Researcher: The target is a peptidyl-prolyl cis-trans isomerase, with this sequence: MSNQGKKVKTHYRGTLDDGTQFDSSYDRGEPLEFTCGAGQMIKGFDAAVVDMQVGEKKTVHIPAADAYGEHNPEMVLTFPAEQVPNIEQIEKGMKLFLSTPSGMPVPAVVIDVTPEAVTLDANHELAGKDLNFDIELVEVEG

The starting design is a 63-residue minibinder: SSPKEEKEYEELFEELLRKSGVDEEMLRQFLEIMKNQGYSPKEAKEMFKEFYRDYFPLRQPLQ

How does it sit?

Modeller: All structures and outcomes here are computed predictions, with no experimental measurement behind them. The binder's second and third helices lie across the target's K95 to F97 strand and its M104, P105 and P107. The loop after the third helix tucks binder L58 into a hydrophobic pocket lined by target Y12, L32, F45 and F133. This design is our initial reference, the best so far, against which swaps are judged.

Researcher: Binder Y55 rests on target P107, R59 lies against target M41, and Q60 shares a backbone hydrogen bond with target Q40. What does Y55L+R59E+Q60I do?

Modeller: It is predicted to be very harmful. The binder has no reliable placement, so new contacts cannot be read. Losing the aromatic ring or reversing the charge could matter, but the swaps cannot be separated.

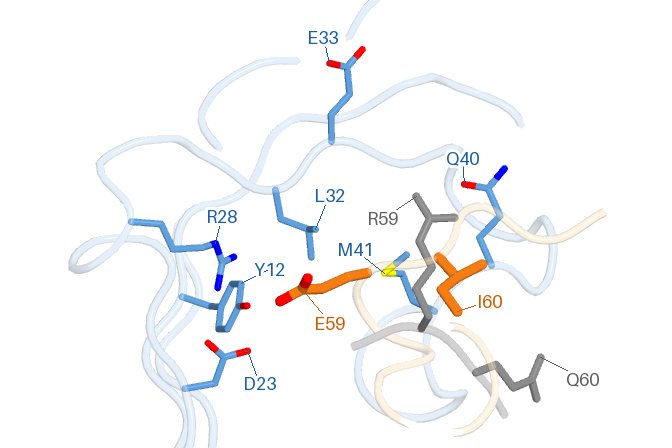
R59E+Q60I is overlaid on the reference pose near target R28, Q40 and M41, with old side chains gray, new ones orange and target residues blue. These views use one predicted model apiece and draw its polar contacts as dashes; the discussion ignores those that don't recur across predictions.

Researcher: And Q29A+I33V? In the second helix, Q29 touches target L96 and hydrogen-bonds to the target backbone at K95 and F97, while I33 meets target P105.

Modeller: The modelled interface improves greatly, and this becomes the reference. A29 sits against target L96 and F97, and V33 against target F97 and P105. The pose shifts: binder F51 gains target F97 and P107, and E50 reaches target M104, while M26 leaves target K95 and L96, and Y52 leaves target F97. Smaller side chains may let the helices settle better, though neither swap can be credited alone.

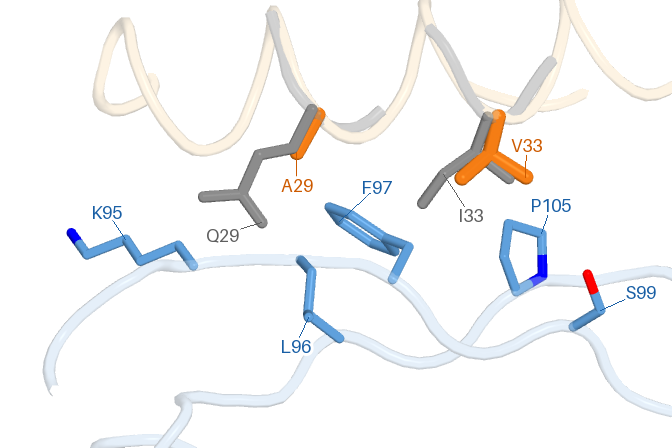
Q29A+I33V is shown by target L96, F97 and P105, with the old binder laid onto the new pose.

Researcher: L58 now occupies the pocket with backbone hydrogen bonds to target Y12 and R28. R59 forms a salt bridge with target D23, close to the target's similarly charged R28. What about L58Y+R59D?

Modeller: The modelled interface deteriorates sharply, leaving no dependable pose. Tyrosine may bring a hydroxyl into greasy surroundings, and aspartate may repel target D23.

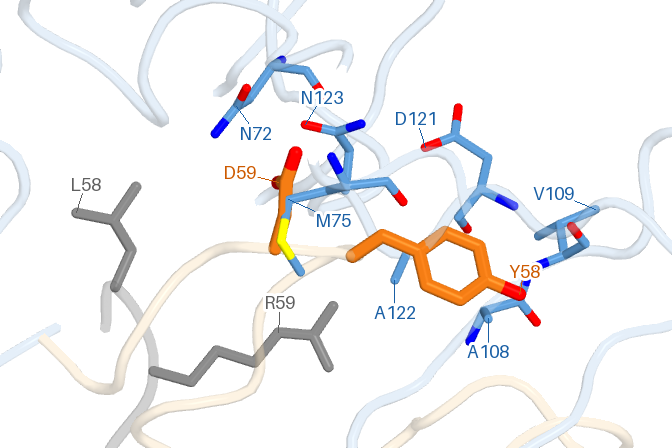
L58Y+R59D is overlaid on the reference pose, with target N72, M75 and D121 among the residues drawn.

Researcher: A29W+R59D+Q60V changes the alanine against target L96 and F97, that same arginine, and a glutamine now hydrogen-bonded to the backbone of target E33. How does it fare?

Modeller: It is predicted to be strongly harmful, and the binder's position becomes uncertain. Tryptophan plausibly crowds the strand, while the loop swaps remove side chains that made polar contacts.

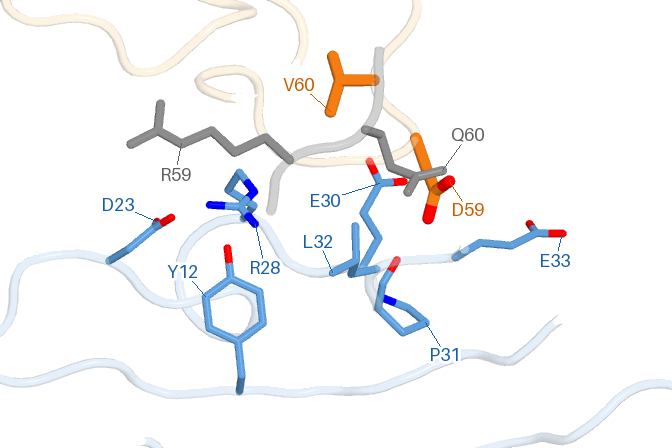
R59D+Q60V is placed on the reference pose near target D23, R28 and E33.

Researcher: Binder D23 makes a salt bridge with target K95, E25 touches that lysine and hydrogen-bonds to its backbone, and P57 leans on target Y68. What happens with D23Y+E25Y+P57Y?

Modeller: There is a large deterioration in the modelled interface, with no trustworthy arrangement emerging. Removing both acids beside the lysine may be costly, as may losing proline's restraint on the loop.

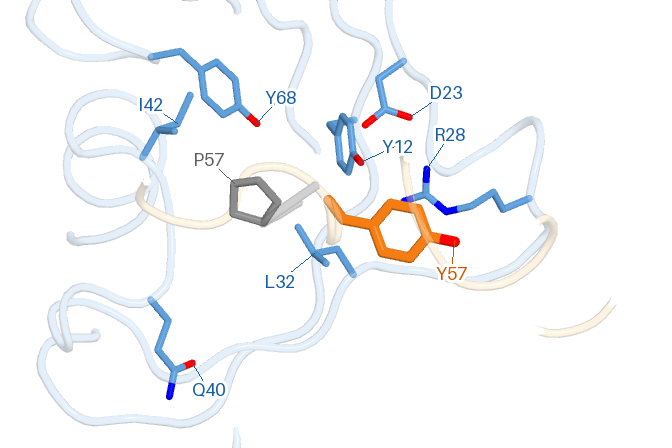
P57Y is shown with target Q40, I42 and Y68.

Researcher: E25S+Y55K also changes the glutamate at target K95. In the third helix, Y55 contacts target P107 and H124, with hydrogen bonds to target H124 and E125. What is the prediction?

Modeller: The pair looks very harmful, and the model cannot place the binder confidently. Serine may be too short to reach the strand, and lysine lacks tyrosine's broad packing face.

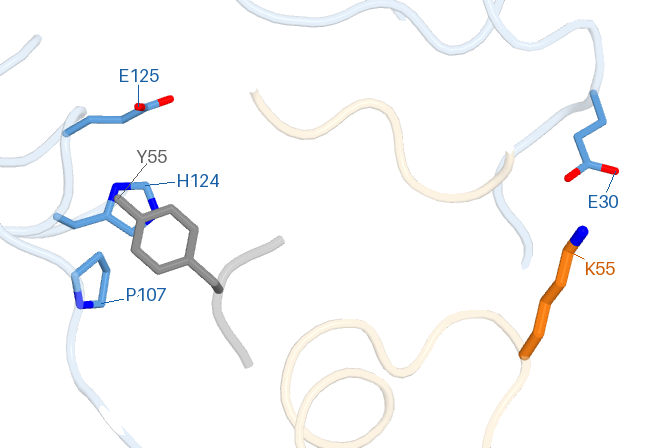
Y55K is superimposed on the reference pose beside target P107, H124 and E125.

Researcher: What of A29R+E50I+F51Y? A29 faces target L96 and F97, E50 touches target M104, and F51 lies against target F97 and P107.

Modeller: The modelled interface deteriorates badly, and no clear binding mode remains. Arginine may not fit where alanine sits, or the added hydroxyl may suit the nonpolar patch poorly. The part played by E50I is unresolved.

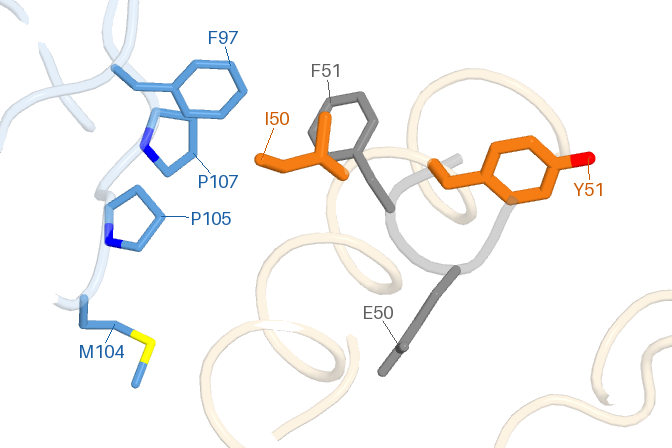
E50I+F51Y appears with target F97, M104 and P107.

Researcher: In the second helix, M26 touches target F97 and Q37 hydrogen-bonds to target S99. How does M26L+Q37T compare?

Modeller: It is predicted to be harmless, with no real gain, so the reference stays. L26 still meets target F97, while T37 has no lasting contact. Leucine seems an adequate hydrophobic substitute, and the glutamine's hydrogen bond appears dispensable.

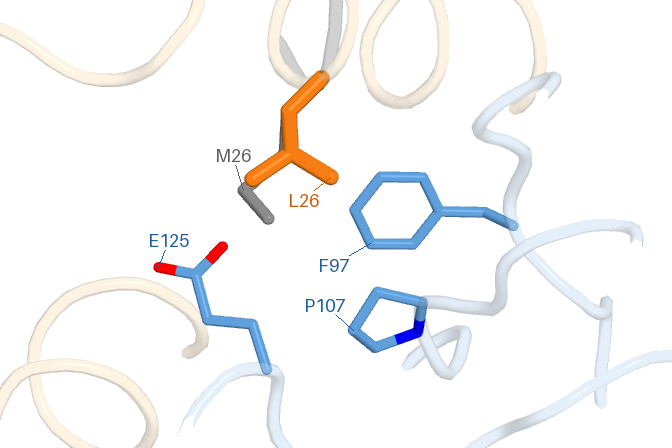
M26L is shown with target F97, P107 and E125.

Researcher: And E25Y+E50H, replacing the glutamates that touch target K95 and M104, respectively?

Modeller: That design is predicted to be severely harmful, and its docking is uncertain. Both designs containing E25Y fare poorly, perhaps because an acid suits the lysine's neighbourhood, but neither isolates that swap.

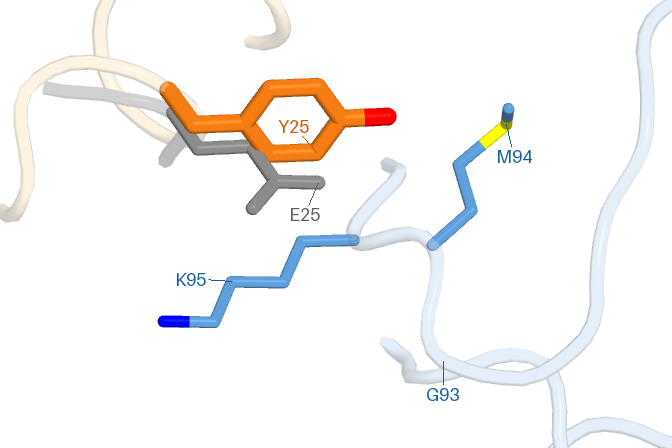
E25Y is overlaid on the reference pose by target G93, M94 and K95.

Researcher: V33 touches target F97 and P105, L58 sits in the pocket, and R59 pairs with target D23. What does V33H+L58F+R59K do?

Modeller: It is predicted to be helpful, and all three swaps enter the reference. H33 keeps valine's contacts, adds target L98 and S99, and hydrogen-bonds to that serine and the backbone of target F97. F58 adds target I42 and keeps the backbone bond to target R28, though not to Y12. Binder P57 gains target M41, but K59 has no steady partner and Q60 loses its bond to target E33. A fuller pocket and histidine's hydrogen bonds may together outweigh the losses.

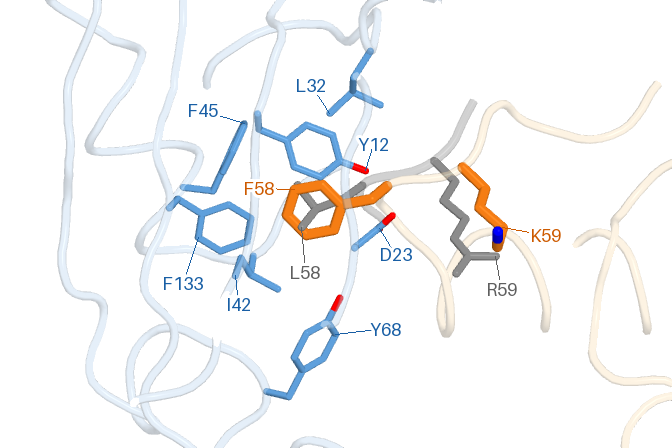
L58F+R59K is shown among target Y12, D23, I42, F45 and F133.

Researcher: F30L+F51V changes two rings that touch target F97, with F30 also on target P105 and F51 on target P107. What follows?

Modeller: The modelled interface deteriorates greatly, without a credible pose. The smaller aliphatic side chains probably cannot cover this patch as the two rings do.

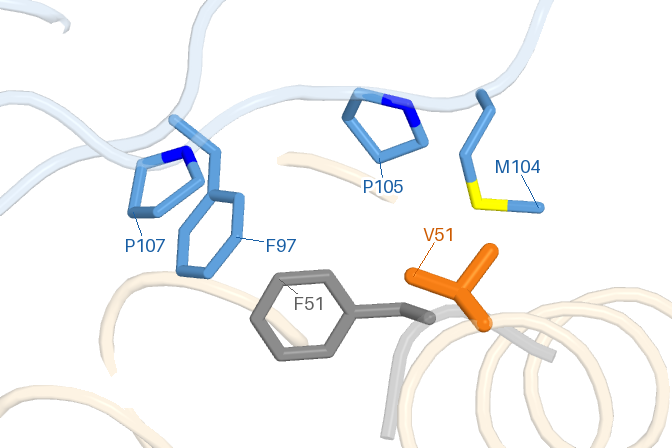
F51V is laid onto the reference pose near target F97, P105 and P107.

Researcher: Binder D54 has no steady contact, and F58 fills the pocket. What about D54L+F58L?

Modeller: The modelled interface is essentially unchanged, and the reference holds. L54 only grazes target M104. L58 gives up target I42 but regains the backbone bond to target Y12. Binder K59 forms a salt bridge with target D23, while P57 leaves target M41. These exchanges may roughly cancel.

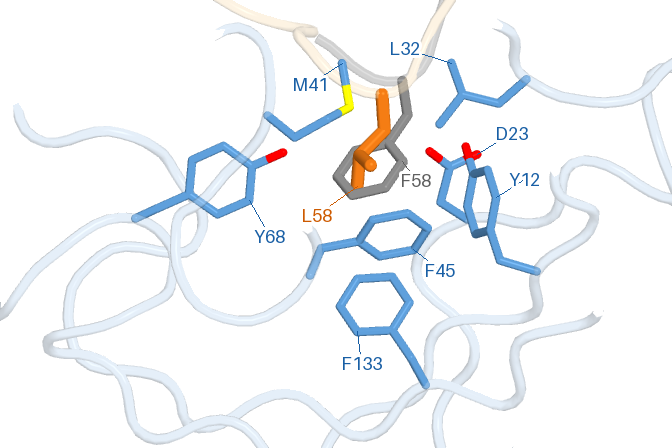
F58L is shown with target Y12, L32, M41 and F45.

Researcher: A29Q+F58Y+Q60L alters the alanine on target L96 and F97, the pocket phenylalanine, and a glutamine that just brushes target P31, L32 and E33. How does it do?

Modeller: It is predicted to be highly harmful, with no convincing placement. Glutamine may undo the close fit at binder position 29, and the pocket may again disfavor a hydroxyl.

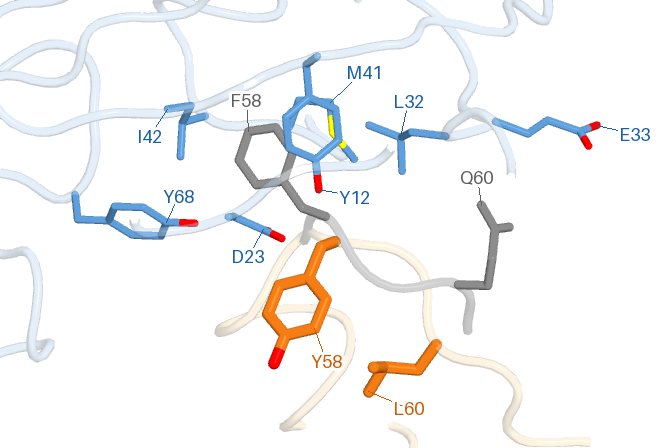
F58Y+Q60L is overlaid on the reference pose near target Y12, L32 and E33.

Researcher: And E5L+D54K+F58L? Neither E5, in the binder's first helix, nor D54 steadily touches the target, while F58 is in the pocket.

Modeller: Here the modelled interface deteriorates markedly. L5 and K54 make no stable contacts, L58 still occupies the pocket, and H33 loses target L98. The contacts do not explain so large a drop.

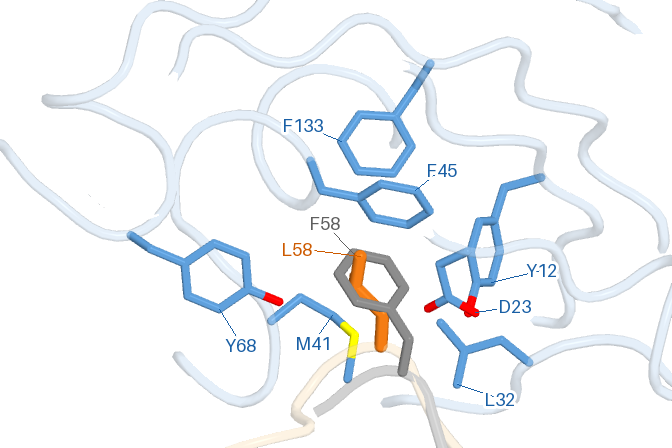
F58L appears among target Y12, M41, F45 and F133.

Researcher: F58D+Q60H replaces the pocket ring and the glutamine skimming target P31 to E33. What is expected?

Modeller: The swaps are predicted to be very harmful, and the pose is unresolved. Burying a short, charged aspartate among hydrophobic side chains is the likeliest cost.

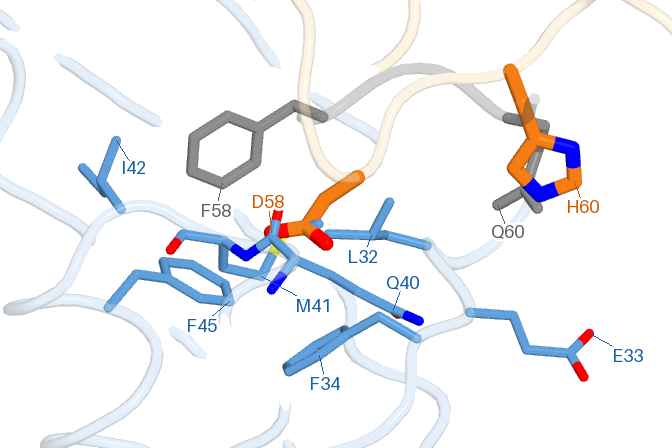
F58D+Q60H is placed on the reference pose by target L32, M41, I42 and F45.

Researcher: D54K+F58M+P61K changes the pocket residue and two binder positions without steady contacts. How does it compare?

Modeller: It is predicted to be harmless, about level with the reference, which is kept. M58 touches target Y12, M41, F45 and F133, with backbone bonds to target Y12 and R28. Neither new lysine finds a lasting partner, but binder K59 pairs with target D23. Flexible, nonpolar methionine apparently suits the pocket too.

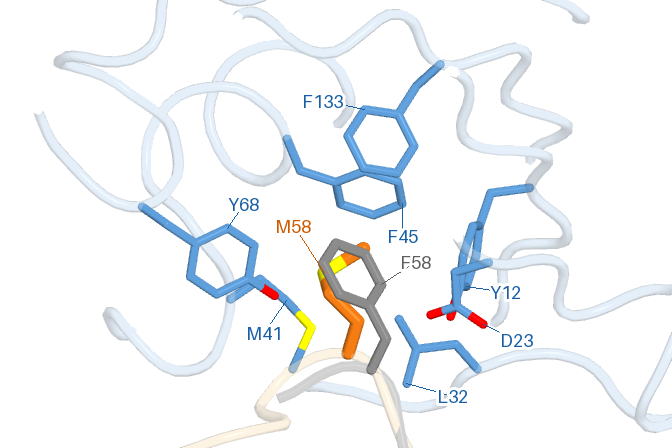
F58M is shown with target Y12, M41, F45 and F133.

Researcher: Which design is best overall?

Modeller: The one carrying Q29A+I33H+L58F+R59K relative to the start. Its modelled interface is much improved and confidently predicted. Its sequence is: SSPKEEKEYEELFEELLRKSGVDEEMLRAFLEHMKNQGYSPKEAKEMFKEFYRDYFPFKQPLQ

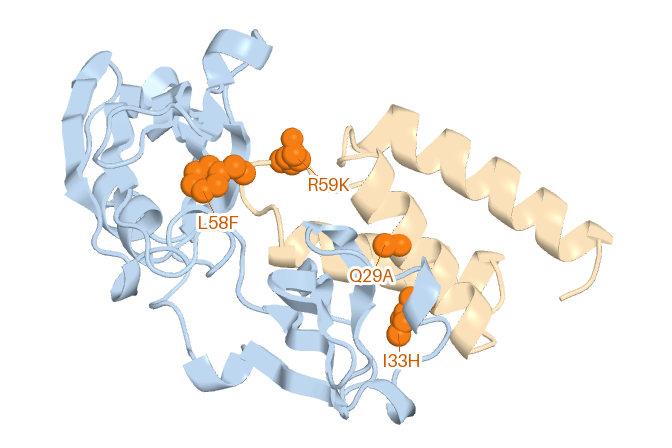
The whole final complex has the target in pale blue and the binder in pale orange, with side chains that differ from the start as orange spheres.

Researcher: So what does this target want from a binder?

Modeller: The predictions favor covering two hydrophobic sites. The pocket around target Y12, F45 and F133 takes a sizeable nonpolar residue at binder position 58: phenylalanine, or in some combinations leucine or methionine. The patch around target F97, P105 and P107 suits aromatic rings at binder positions 30, 51 and 55, methionine or leucine at 26, a small alanine at 29, and a histidine at 33 that both packs and hydrogen-bonds. At its edge, the binder's acidic D23 and E25 meet target K95, and binder E50 rests on target M104.

The predictions disfavor designs with bulk at binder position 29, tyrosine or aspartate at 58, an acid at 59, or the loss of those rings and acids. Because every design combines swaps, each of these preferences remains an inference.